User: A methionine in a loop, with a phenylalanine close by, marks the binding site on my target, bacterial ribosomal RNA large subunit methyltransferase H.

Target sequence: MIIYHGVGSFSRPCDRSVTSPGKLKAMIRVIAVGKMKDKRLAGLAEDYLRRLRPLAPVEIIELKDSTPEREDREMAARLGKGGGHTLVIAMDEKGDDVTSEGFARVLGRHGSVTLLIGGADGLGPQARAQARRTLRLSSMTFTHEMARVLLLEQVYRGFSILKGMPYHRA

Starting 64-residue minibinder: MIKLSDYYKKGFGAGPDSLLAILLAVRRELKKGNKKAAEEIIKEYASKNPQYAEILKAYVKENS

The two are predicted to dock like this:
Amino acid sequence: MIIYHGVGSFSRPCDRSVTSPGKLKAMIRVIAVGKMKDKRLAGLAEDYLRRLRPLAPVEIIELKDSTPEREDREMAARLGKGGGHTLVIAMDEKGDDVTSEGFARVLGRHGSVTLLIGGADGLGPQARAQARRTLRLSSMTFTHEMARVLLLEQVYRGFSILKGMPYHRA
Amino acid sequence: MIKLSDYYKKGFGAGPDSLLAILLAVRRELKKGNKKAAEEIIKEYASKNPQYAEILKAYVKENS
């Protein structure tokens, strides 16, 4: 298992008597099956994680390639039992379309978002049962490595929208 | 000048310089047999976004 941490700090759950100056930053977890073997794609993923560091905490949990059943069990185990404090989103080519602006609204509305990328055979039923939303990157099919890069770019684009940065407008 | 908005209408990557939008445009031209158009998209876009250049060139090679 490989975990990548974007940098940003969580605000502690705060005592109500101490007025927090603003909203909690969203925490983003990406749980993905498979390794980043292509160095060019790994480099792009690292670039987006670096850009995300001042914007939000981002954690990548990489699960080993295995049988579809084992991948499903491991992903479900990572999601835990309640999931009530994180919005779980399955990434699937048959999922709903969403614009970058719509995705930004999802990221800004939730204190914690967990994004799932399955292996070669997609996500299994246990992992899918934990997802409240299913979204797609596009109608194109991508390898898991490319999907991870594209997802991180869209996460970065989403936070750039929330922060009013010029990245999305071009 | 090639406008990426001509190649996507909804979904992620609505911005003109997203990697996803570039891949969609390149794939559409390759599916039409327009290898030269795909290469022109990459040439123009790589000059604006050099971080994508190697990935886009590899994509065309693998999908031509």
């Amino acid at each position: 298992m490989i975990i990548y941490h974007g940098v940003g700090s969580f605000s502690r759950p705060c005592d109500r008597s101490v007025t927090s100056p603003g909203k909690l930053k969203a925490m983003i977890r990406v749980i993905a099956v498979g390794k980043m073997k292509d160095k060019r794609l790994a480099g792009l993923a690292e670039d987006y994680l670096r850009r995300l560091r001042p914007l939000a905490p981002v954690e990548i949990i990489e699960l080993k390639d295995s049988t579809p059943e084992r991948e499903d069990r491991e992903m479900a185990a990572r999601l835990g039992k309640g999931g009530g404090h994180t919005l779980v989103i399955a990434m699937d080519e048959k999922g709903d379309d969403v614009t970058s602006e719509g995705f930004a609204r999802v990221l800004g509305r939730h204190g914690s978002v967990t994004l799932l990328i399955g292996g070669a055979d997609g996500l299994g039923p246990q992992a899918r049962a934990q997802a409240r939303r299913t979204l797609r990157l596009s109608s194109m099919t991508f390898t898991h490595e490319m999907a991870r890069v594209l997802l991180l770019e869209q996460v970065y684009r989403g936070f750039s929208i929330l922060k009013g940065m010029p990245y999305h407008r071009a | 000048m090639i406008k990426l908005s001509d190649y996507y209408k909804k979904g992620f990557g609505a911005g003109p310089d997203s990697l996803l939008a570039i891949l969609l445009a390149v794939r559409r031209e390759l599916k039409k047999g327009n290898k030269k158009a795909a290469e022109e998209i990459i040439k123009e876009y790589a000059s604006k976004n050099p971080q994508y250049a190697e990935i886009l060139k590899a994509y065309v090679k693998e999908n031509s």

How do they meet?

Model: None of these binders has been made or assayed, so every structure and outcome is a prediction. Binder Phe12, in a loop, lies against target Phe103 and Leu137 and forms a backbone hydrogen bond with target Val98. Leucines on binder helix 1 cover target Met140, Phe142, Met146 and Leu150, while helix 3 rests on target Arg40, Leu41 and Leu44.

User: What does Gly15→Asp do in the binder's loop?

Model: It is predicted to be beneficial and is kept. Glycine only grazes target Arg157 and His168, whereas aspartate forms a salt bridge with Arg157 and a hydrogen bond to target Ser100. Its carboxylate probably anchors the loop to this polar patch.

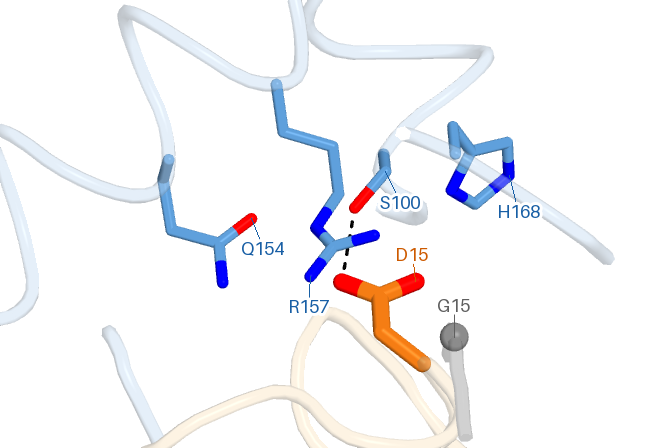
Binder Gly15→Asp, with the old residue gray, the new orange, and target Ser100, Gln154, Arg157 and His168 blue. In every panel, a dashed line is a polar contact in that particular model; only those that persist from model to model count as bonds in the text.

User: And Lys9→Glu, in the same loop?

Model: This variant comes out ahead in the prediction and becomes the best design so far. Lysine has no lasting partner, but glutamate hydrogen-bonds to target Ser138 and Ser139, including the latter's backbone. These hydrogen-bond donors appear to suit an acceptor.

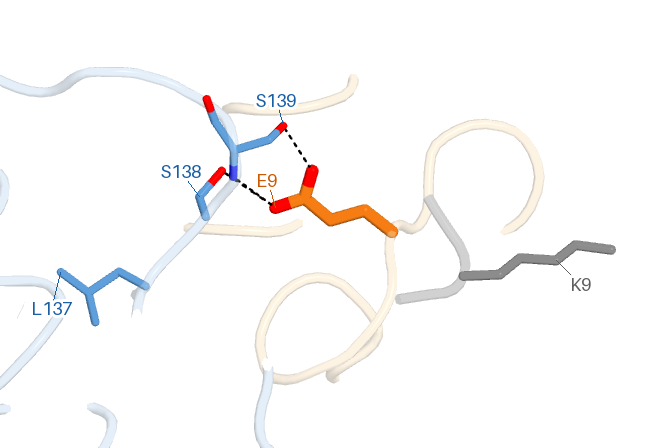
Binder Lys9→Glu near target Ser138 and Ser139, with the old binder superimposed on the new pose.

User: What about its neighbor, Lys10→Pro?

Model: The replacement is predicted to be neutral, and Lys10 stays. Lysine rests against target Asp97, which proline only brushes, so that contact seems to contribute little.

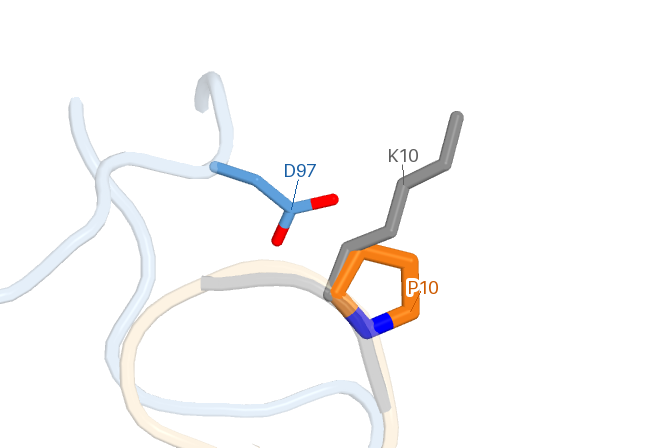
Binder Lys10→Pro beside target Asp97.

User: How does Gly11→Ser fare?

Model: It is computed to be strongly unfavorable. Like glycine, serine merely skims target Asp97, Val98 and Thr99. Meanwhile, binder Lys10 leaves target Asp97, and binder Asp15 loses a hydrogen bond it now makes to target Gln154. The loop may need a backbone shape that glycine adopts most easily.

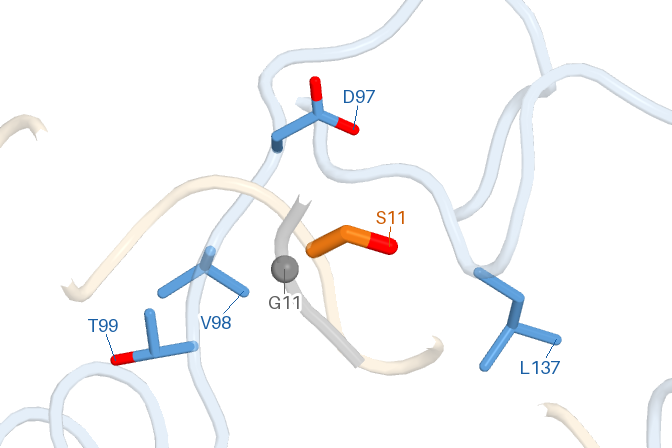
Binder Gly11→Ser with target Asp97, Val98, Thr99 and Leu137.

User: What happens with Asp15→Gln?

Model: The variant falls far behind in the prediction. Glutamine lies against target Arg157 and His168 and bonds to the backbone of target Arg169, but gives up the salt bridge and the hydrogen bonds to target Ser100 and Gln154. Binder Asp17 pairs with Arg157 instead, apparently without making up the loss.

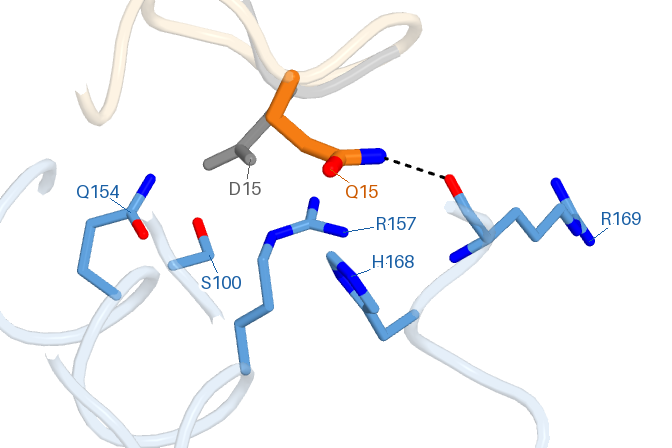
Binder Asp15→Gln among target Ser100, Gln154, Arg157, His168 and Arg169.

User: And Gly11→Arg?

Model: It is predicted to be highly deleterious. Arginine gains a salt bridge to target Asp97, which glycine hardly reaches, but brings its positive charge near target Arg136. Binder Glu9 loses part of its hydrogen bonding, and binder Lys10 loses Asp97. Together with serine, this suggests that a side chain here disturbs the loop's other contacts.

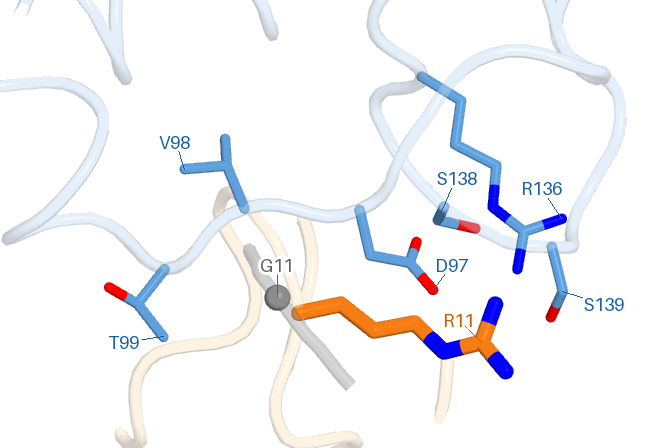
Binder Gly11→Arg with target Asp97, Arg136, Ser138 and Ser139.

User: On binder helix 3, what does Tyr52→Phe do?

Model: It is computed to be favorable and is carried forward with Asp15 and Glu9. The ring stays on target Leu44, while the hydrogen bond to target Tyr48 disappears. Binder Leu19 gains a backbone hydrogen bond to target Glu153 and binder Glu54 meets target Arg40, though binder Leu23 leaves target Leu150. Removing the hydroxyl may let the helices settle better against this largely nonpolar surface.

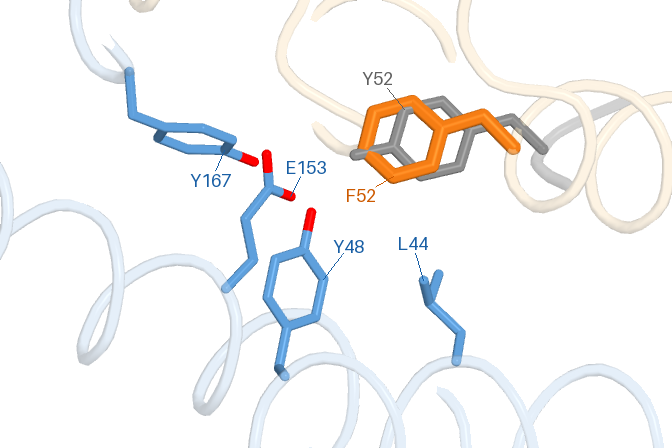
Binder Tyr52→Phe with target Leu44, Tyr48, Glu153 and Tyr167.

User: What about Glu9→Val in the loop?

Model: This comes out far behind the best design so far in the prediction. Valine finds no stable contact, and the hydrogen bonds to target Ser138 and Ser139 vanish. Like the original lysine, its side chain cannot accept such bonds, which probably explains glutamate's advantage.

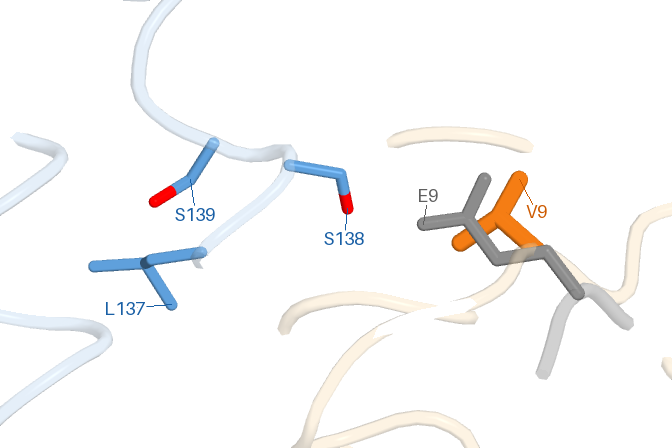
Binder Glu9→Val beside target Leu137, Ser138 and Ser139.

User: How does Pro16→Gly compare?

Model: It is predicted to be deleterious. Neither residue makes much contact with the target. Binder Gly11 and Phe12 gain contacts, but binder Glu9 loses its bonds to target Ser138 and Ser139. Proline's rigidity may hold the loop in position.

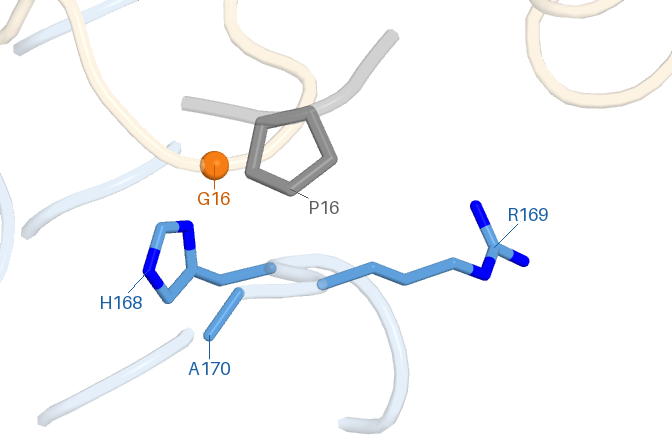
Binder Pro16→Gly near target His168, Arg169 and Ala170.

User: And Gln51→Glu on helix 3?

Model: The replacement is computed to be unfavorable. Both side chains rest on target Leu44, so the direct contacts do not explain it. Elsewhere, binder Leu19 shifts from target Leu150 toward Tyr48 and Glu153.

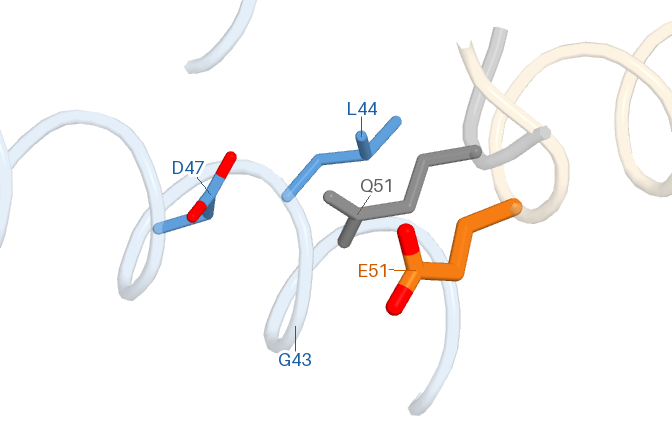
Binder Gln51→Glu with target Gly43, Leu44 and Asp47.

User: What does Ala58→Tyr do, further along that helix?

Model: It comes out behind in the prediction. Tyrosine sits against target Arg40 just as alanine does, and its added bulk finds no new partner. The contacts show no clear cause for the drop.

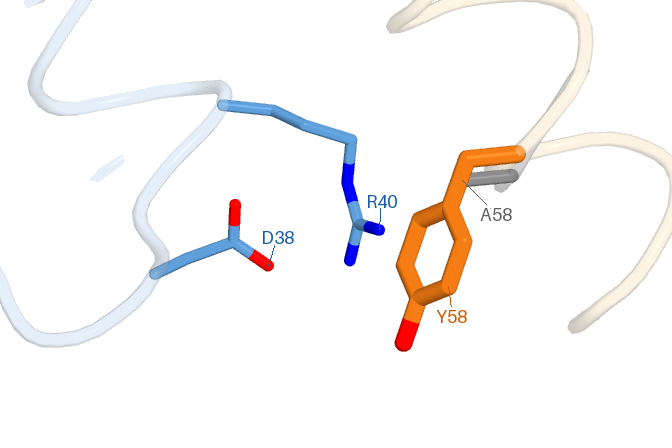
Binder Ala58→Tyr near target Asp38 and Arg40.

User: And Ala58→Gly?

Model: That is predicted to be deleterious too. The contact with target Arg40 goes, binder Ile55 leaves target Leu44, and binder Leu19 slips off target Leu150. Glycine tends to destabilize helices, so alanine may offer both helix support and a suitable size.

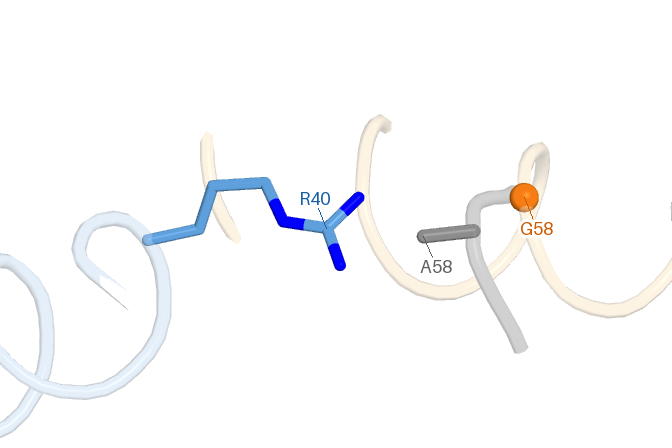
Binder Ala58→Gly beside target Arg40.

User: What happens with Asp15→Glu in the loop?

Model: It is computed to be strongly unfavorable. Glutamate keeps the hydrogen bond to target Ser100 and touches target His168, but loses target Gln154 and Arg157 and approaches the like-charged target Glu101. Charge alone seems insufficient, as one extra methylene probably misplaces the carboxylate.

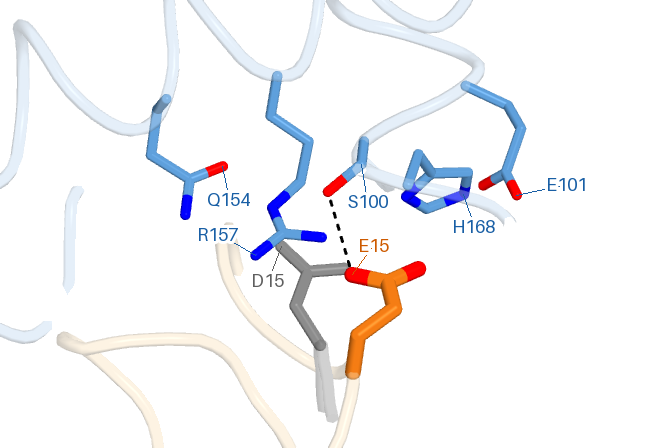
Binder Asp15→Glu among target Ser100, Glu101, Gln154, Arg157 and His168.

User: How about Leu23→Pro in helix 1?

Model: The variant lands far behind in the prediction. Leucine spans target Met140, Phe142 and Met146, while proline reaches only Phe142. Proline also lacks the backbone amide hydrogen a helix relies on, so distortion may add to the lost hydrophobic cover.

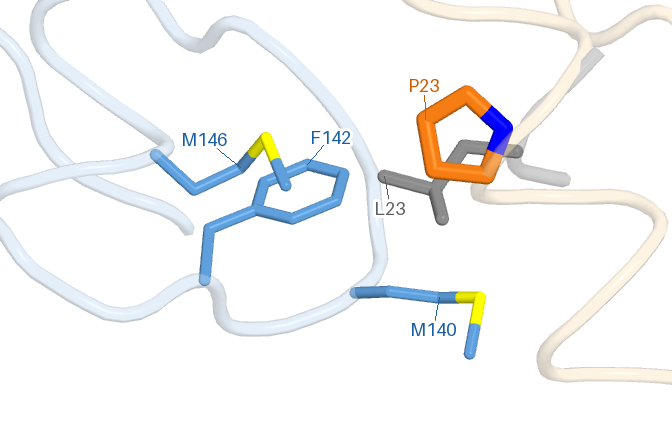
Binder Leu23→Pro with target Met140, Phe142 and Met146.

User: What does Asp15→Gln do now that the binder carries Phe52?

Model: It is again predicted to be highly deleterious. Glutamine lies against target Arg157 and His168 without aspartate's salt bridge or hydrogen bonds. The preference for aspartate holds in both backgrounds.

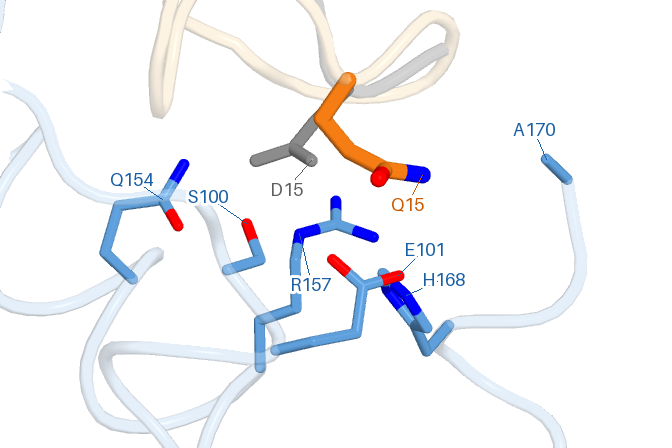
Binder Asp15→Gln with target Ser100, Gln154, Arg157 and His168.

User: And Asp15→Tyr?

Model: It is computed to be unfavorable, though less so than glutamine or glutamate. Tyrosine loses target Arg157 and Gln154, but hydrogen-bonds to target Glu101 and the Ser100 backbone and leans on target His168 and Ala170. These contacts may partly compensate.

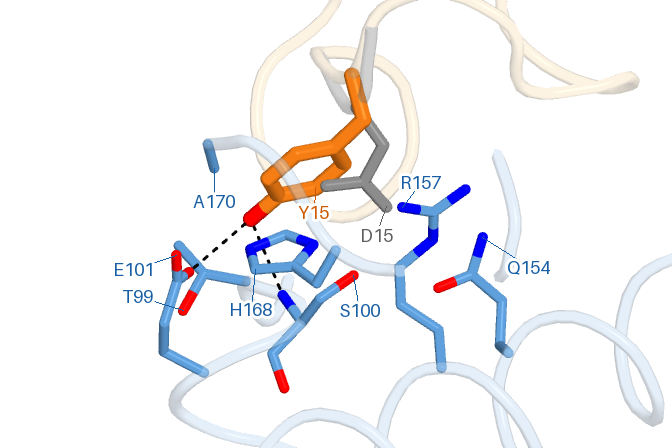
Binder Asp15→Tyr among target Ser100, Glu101, Arg157, His168 and Ala170.

User: Which design is best overall?

Model: The one carrying Lys9→Glu + Gly15→Asp + Tyr52→Phe. It comes out far ahead of the start in the prediction, with a confidently modelled interface.

Final sequence: MIKLSDYYEKGFGADPDSLLAILLAVRRELKKGNKKAAEEIIKEYASKNPQFAEILKAYVKENS

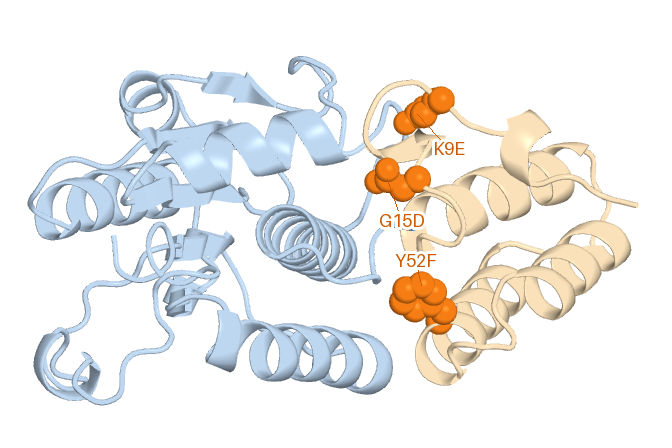
The final complex, with the target pale blue, the binder pale orange, and the side chains that differ from the start as orange spheres.

User: What does this target want from a binder?

Model: The predictions favor a hydrophobic interface flanked by precisely placed carboxylates. In the binder's loop, Glu9 accepts hydrogen bonds from target Ser138 and Ser139, and the short Asp15 links target Ser100, Gln154 and Arg157. Between them, binder Phe12, never varied, supplies aromatic packing.

On binder helix 1, Leu19, Leu20, Leu23 and Leu24 cover the target's nonpolar patch from Met140 to Leu150. On helix 3, Phe52 and Ile55 cover target Leu44, with phenylalanine preferred to tyrosine, and the predictions also favor uncharged Gln51 and small Ala58.

Binder Gly11 and Pro16 appear worth keeping despite their scant contact, probably for the loop's shape. The predictions disfavor proline at binder position 23, longer side chains at 15, and loss of the carboxylate at 9. Even a new salt bridge can leave a design behind when neighboring contacts are lost.